User: The site on this target, the ribosomal subunit interface protein from Bacteroidota, sets greasy and aromatic side chains right beside acidic ones, with asparagines and a lysine at the edges. A binder has to cover the grease without leaving the charges unanswered. Here are the sequences to work from.
Target: MKVQMHSVHFDADQKLLDFIQKRLDKLETFYDRVTEGEVILKLNNKDGIANKTVEIKLLVPGATLFSQEDAPSFEAAADAASESLKRQITKHKEKILAH
Starting binder: EPPSETEYDNRVFASLSGRTRRRLRRVKTRLANDRPVSPADQRFWARVKREMDRRLRALRAAQ
How does the starting binder handle that?

Advisor: Everything here, structures and outcomes alike, is a computed forecast; no binding has been measured. In the model, the binder's helix 2 does most of the work. Arg25 lies against the target's His9 and Phe10 and forms a salt bridge with its Asp11. Thr29 and Asn33 hydrogen-bond to the target's backbone around Asp11 and Asp13, Ala32 nestles against Phe10 and Phe74, and Lys28 rests on Leu43. Helix 1 adds Phe13 against His9, and helix 3 adds Lys49, paired with Asp47.

User: Take a variant with glutamate in place of Asp9, isoleucine in place of Arg25 and asparagine in place of Asp53. After these edits, how well does the binder bind?

Advisor: Probably far less well than before, so the working design stays as it was. The model can't place this variant dependably, so its new contacts can't be read. Before the edits, Arg25 held Asp11, while Asp9 and Asp53 only grazed the target. Isoleucine has no charge to offer Asp11, which may be part of the trouble, though three edits came together.

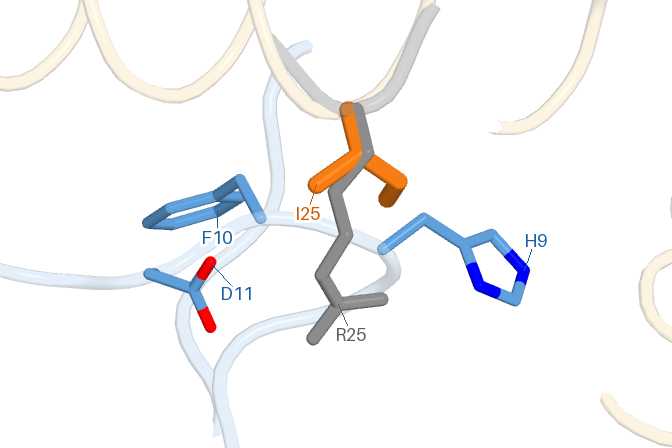
Isoleucine (orange) in place of Arg25 (gray), laid onto the earlier design's pose, with the target's His9, Phe10 and Asp11 in blue. In every panel, a dashed line is a polar contact in that particular model; a bond that most other predictions lack is treated as absent in the text.

User: Next, proline in place of Phe13, glutamate in place of Arg25 and phenylalanine in place of Asn33. Do they weaken the interaction between binder and target?

Advisor: Yes, the prediction is a severe weakening, and none of the three is kept. Again no trustworthy pose emerges. The edits remove Phe13's packing on His9, Arg25's salt bridge and Asn33's hydrogen bonds to the target's backbone. One likely factor is that glutamate puts a negative charge where Arg25 had met the negative Asp11.

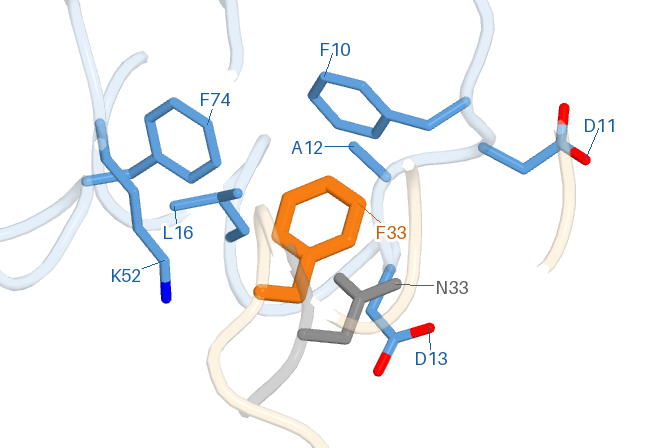
Phenylalanine in place of Asn33, laid onto the earlier design's pose, near the target's Ala12, Asp13 and Phe74.

User: A smaller variant: serine in place of Phe13 on helix 1, and valine in place of Ala32 on helix 2. Does it undermine what the working design already does well?

Advisor: Yes, it is predicted to undermine it badly, and the working design is unchanged. Phe13 had covered the target's His9, and Ala32 had sat against Phe10 and Phe74; the variant's own placement is too uncertain to interpret. Serine is small and polar, so it probably covers His9 poorly, but the pair isn't separated.

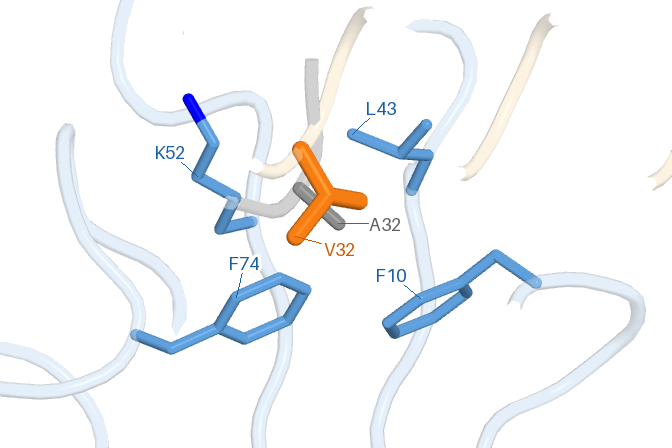
Valine in place of Ala32, near the target's Phe10, Leu43 and Phe74.

User: Now lysine in place of Arg25, with methionine in place of both Lys28 and Lys49. Tighter, looser, or same binding?

Advisor: Looser, by a wide margin in the prediction, so all three are dropped. Lysine keeps the positive charge at position 25, so loss of charge there can't be the reason. Methionine at 49, however, can't maintain the salt bridge to the target's Asp47, which may contribute. The model gives no reliable pose to check.

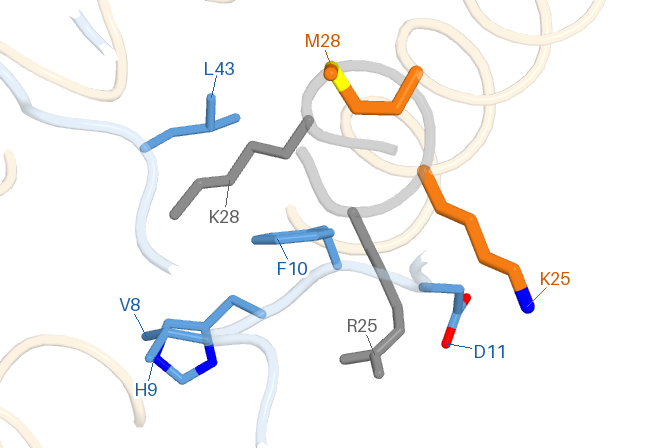
Lysine in place of Arg25 and methionine in place of Lys28, laid onto the earlier design's pose, near the target's His9, Asp11 and Leu43.

User: Try tyrosine in place of Arg25, with methionine again in place of Lys28. How well does this one bind?

Advisor: Probably far less well than the working design, which stands. Tyrosine could in principle lie against His9 and Phe10, as Arg25 does, but it carries no positive charge for Asp11. That is a plausible reason, not a proven one, since Lys28 changed too and the modelled placement is unreliable.

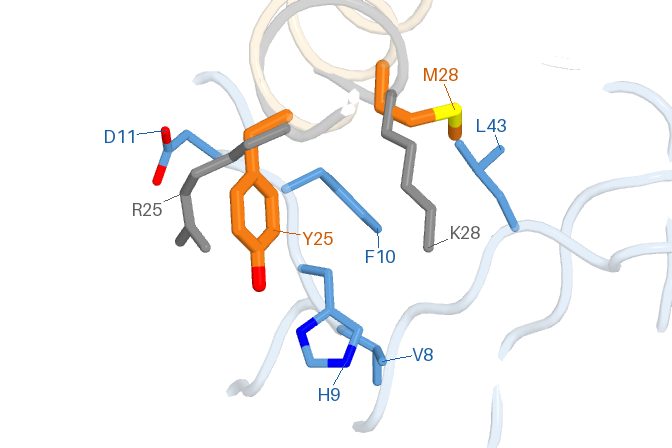
Tyrosine in place of Arg25 and methionine in place of Lys28, laid onto the earlier design's pose, near the target's Phe10, Asp11 and Leu43.

User: What about glutamine in place of Leu31, tryptophan in place of Ala32 and tryptophan in place of Lys49? Do these edits weaken the interaction?

Advisor: Yes, drastically, according to the prediction, and nothing carries forward. Leu31 reaches the target's Lys52 through its backbone, while Ala32 fits against Phe10 and Phe74. Tryptophan is far larger than alanine, so crowding at position 32 is a reasonable suspicion. With no firm pose and three edits, it remains one.

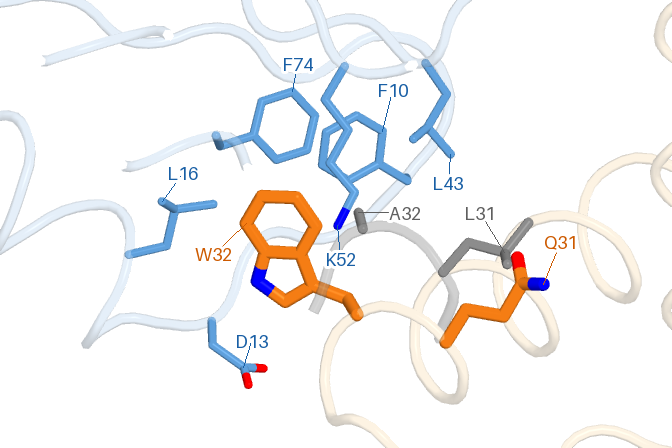
Tryptophan in place of Ala32 and glutamine in place of Leu31, laid onto the earlier design's pose, near the target's Phe10, Lys52 and Phe74.

User: Suppose tyrosine in place of Arg25 and methionine in place of Lys28 return, joined by aspartate in place of Thr20, also on helix 2. Does this undermine the working design's strengths?

Advisor: Yes, heavily, by the model's estimate, and the working design stays put. Thr20 has no steady contact with the target, and the other two edits were already predicted to do great harm without it. Aspartate at 20 therefore doesn't rescue them, and its own effect can't be read.

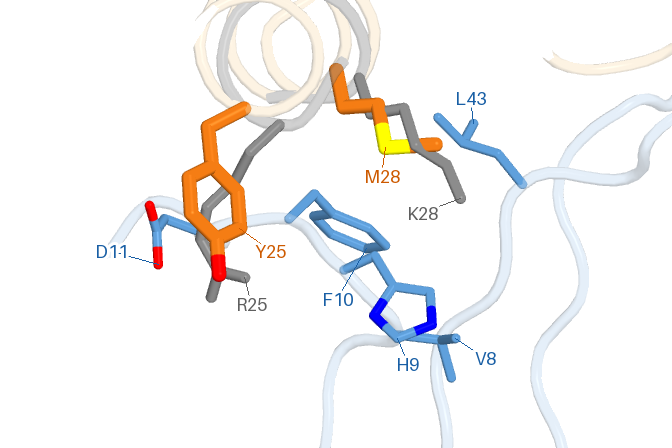
Tyrosine in place of Arg25 and methionine in place of Lys28, laid onto the earlier design's pose, near the target's Val8, His9 and Asp11.

User: Next, leucine in place of Phe13 and arginine in place of Asp53 on helix 3. Tighter, looser, or same?

Advisor: About the same, as predicted, so neither edit is adopted. Leu13 still packs on the target's His9, as Phe13 did. Arg53 gains a salt bridge with Asp47 and a hydrogen bond to the backbone of Asn45, where Asp53 had made only slight contact. Why those additions bring no predicted gain isn't visible in the contacts.

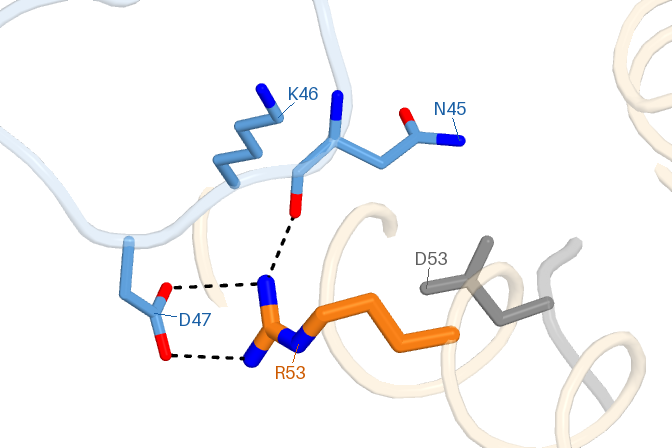
Arginine in place of Asp53, near the target's Asn45, Lys46 and Asp47.

User: Now leucine in place of Asp9 and methionine in place of Lys49. How well does this binder bind?

Advisor: Probably much less well than before; the working design is retained. The whole pose shifts. Leu9 now grazes the target's Asn45 instead of His9, and Met49 still touches Asn45 but loses the salt bridge to Asp47. That lost charge pairing may matter, though the shift and the paired edits blur the cause.

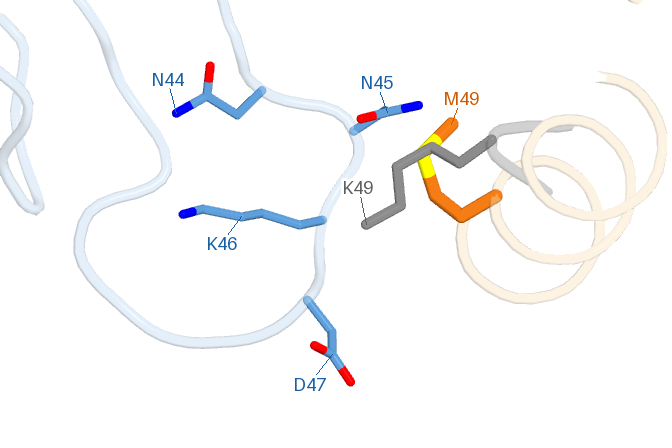
Methionine in place of Lys49, near the target's Asn44, Asn45 and Asp47.

User: Consider leucine in place of Thr6, early in helix 1, and phenylalanine in place of Trp45 on helix 3. Do they weaken the interaction?

Advisor: No, the interaction is predicted to tighten, and both edits join the working design. Thr6 had no steady contact; Leu6 packs on the target's Val8, a sensible match of greasy side chains. Phe45 gives up Trp45's faint touch on Asn44 and Asn45, while Lys28 gains contact with His9. The two edits' shares can't be told apart.

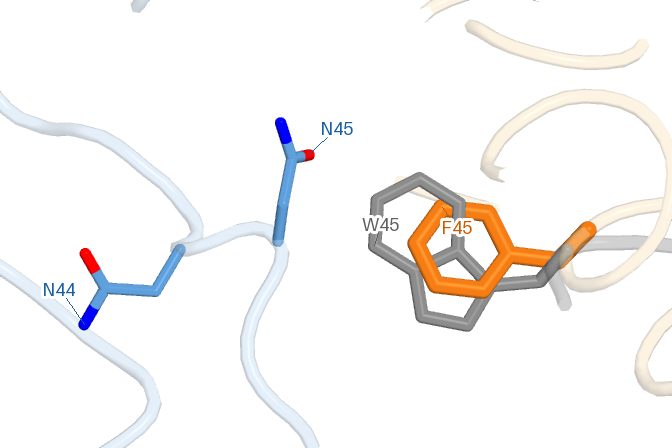
Phenylalanine in place of Trp45, near the target's Asn44 and Asn45.

User: On that updated design, put serine in place of Asp9 and alanine in place of Arg25. Does this undermine what it does well?

Advisor: Yes, plainly, in the prediction, so both are set aside. Ser9 touches Val8 and His9 as lightly as Asp9 did. Ala25 loses the salt bridge with Asp11 and nearly all the cover over His9 and Phe10. The contacts point to alanine's lack of charge and reach, though no variant tests it alone.

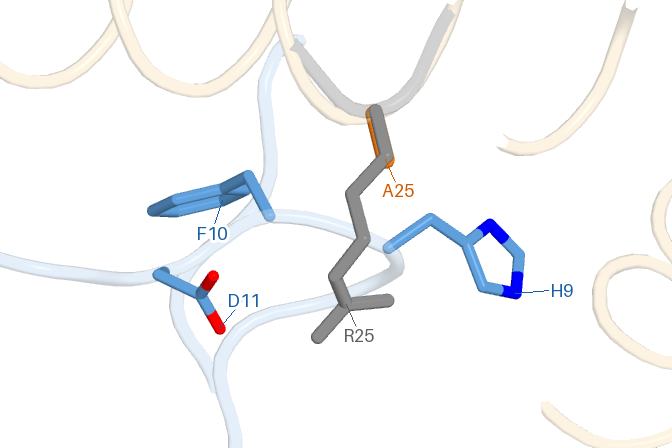
Alanine in place of Arg25, near the target's His9, Phe10 and Asp11.

User: What verdict for methionine in place of Leu6, with phenylalanine in place of Lys28?

Advisor: Looser, by a large predicted margin, and the working design keeps Leu6 and Lys28. Leu6 had packed on Val8, and Lys28 on His9 and Leu43. Both newcomers are greasy enough to suit such neighbors, so the earlier contacts don't explain the drop, and the model offers no dependable new pose.

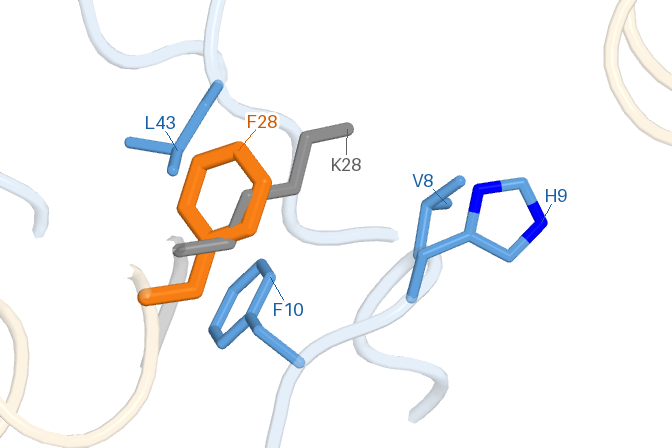
Phenylalanine in place of Lys28, laid onto the earlier design's pose, near the target's Val8, His9 and Leu43.

User: And asparagine in place of Thr29, with tyrosine in place of Leu31? How well does that bind?

Advisor: Probably less well than before, so neither is kept. Asn29 holds the backbone of Asp11 and adds a hydrogen bond to Asp11 itself, while Tyr31 gains packing on Leu43 and Ala50. But the unedited Asn33 loses its hydrogen bonds to the backbone of Asp11 and Asp13. The new contacts may not repay that loss of polar anchoring.

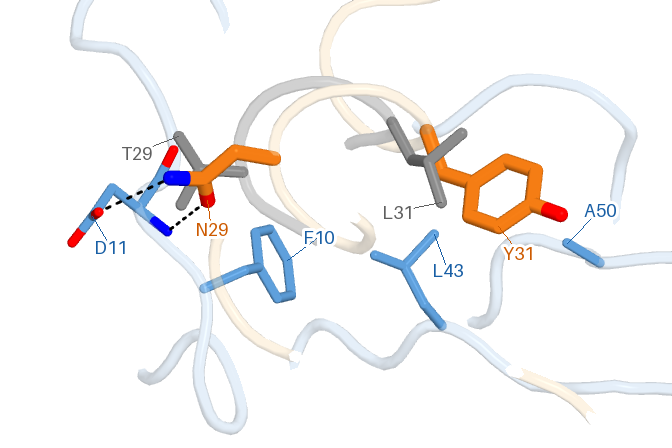
Asparagine in place of Thr29 and tyrosine in place of Leu31, near the target's Asp11, Leu43 and Ala50.

User: Try aspartate in place of Asn10, proline in place of Gly18 and methionine in place of Lys49. Do these weaken the interaction?

Advisor: No, the model expects it to tighten, and all three edits carry forward. In the current design Lys49 no longer pairs with Asp47; it only packs on Asn45, and Met49 does the same. Asp10 keeps Asn10's hydrogen bond to the target's His9, and position 18 touches nothing steadily. Phe45 gains Asn45, while Leu6 loses Val8. These mixed changes don't single out a cause.

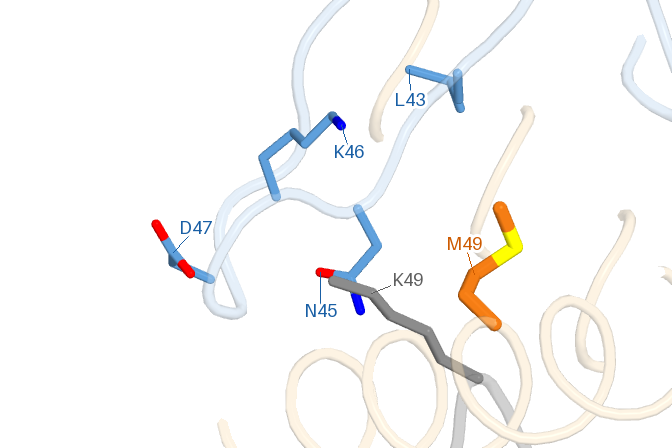
Methionine in place of Lys49, near the target's Leu43, Asn45 and Asp47.

User: Now glutamine in place of Asp10, glutamate in place of Ala32 and valine in place of Asn33. Does this undermine the working design?

Advisor: Yes, severely, by prediction, and all three are discarded. Asp10 had bonded to His9, Ala32 had sat between Phe10 and Phe74, and Asn33 had held the target's backbone. Valine's side chain can't form hydrogen bonds, a likely part of the loss, but the edits aren't separated and the pose is unreliable.

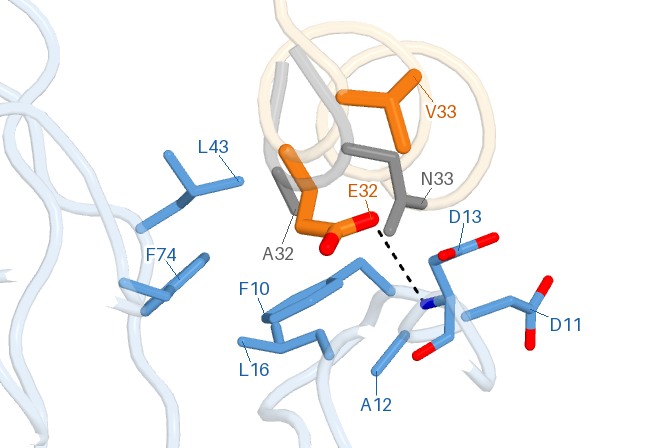
Glutamate in place of Ala32 and valine in place of Asn33, near the target's Phe10, Asp13 and Phe74.

User: Take tyrosine in place of Asp9 and tryptophan in place of Leu59 on helix 3. Tighter, looser, or same?

Advisor: Tighter, the model predicts, and both edits enter the working design. Asp9 had a hydrogen bond to the target's His9; Tyr9 instead packs on Val8 and His9, and Leu6 regains its contact with Val8. An aromatic ring plausibly suits that patch better than a charge. Position 59 has no steady contact before or after, so any contribution from Trp59 goes unexplained.

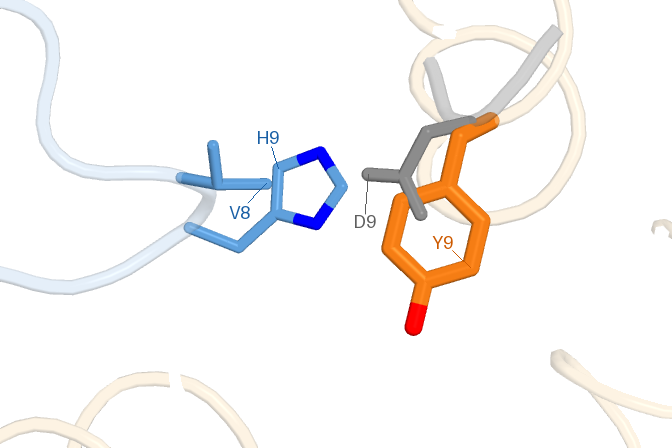
Tyrosine in place of Asp9, near the target's Val8 and His9.

User: Which design stands best after all of these?

Advisor: This last one, predicted to bind far better than the start. It carries Leu6, Tyr9, Asp10, Pro18, Phe45, Met49 and Trp59.
Final binder: EPPSELEYYDRVFASLSPRTRRRLRRVKTRLANDRPVSPADQRFFARVMREMDRRLRAWRAAQ

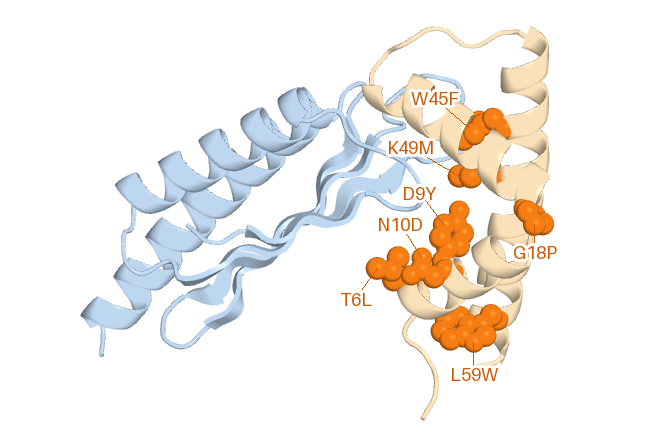
The whole final complex, target pale blue and binder pale orange, with the side chains that differ from the start as orange spheres.

User: So what does this target want from a binder?

Advisor: The predictions favor a polar, charged anchor on helix 2 flanked by greasy contacts. At position 25 they favor arginine, which covers the target's His9 and Phe10 while pairing with Asp11. Isoleucine, glutamate, lysine, tyrosine and alanine all fare worse there, though always alongside other edits. Asn33 and Thr29 hold the target's backbone near Asp11 and Asp13, and variants that replace either one lose ground. Position 32 seems to want something small: valine, tryptophan and glutamate all appear in failed combinations. Lysine is the safer choice at 28, since methionine and phenylalanine appear only in much weaker variants.

On helix 1, the predictions favor leucine at 6 and tyrosine at 9 against Val8 and His9, with aspartate at 10 bonding to His9. Position 13 needs a greasy side chain: phenylalanine serves, and leucine keeps pace, whereas serine and proline coincide with large losses. On helix 3, methionine at 49 depends on its surroundings, since it appears in two poor variants and one improved one. Asp34 and Arg35, which pair with Lys52 and Asp13, were never varied, so their importance is untested.

What to avoid, on this evidence, is giving up the charge that answers Asp11, crowding the pocket by Phe10 and Phe74, or trading away Asn33's hold on the backbone for extra contacts elsewhere.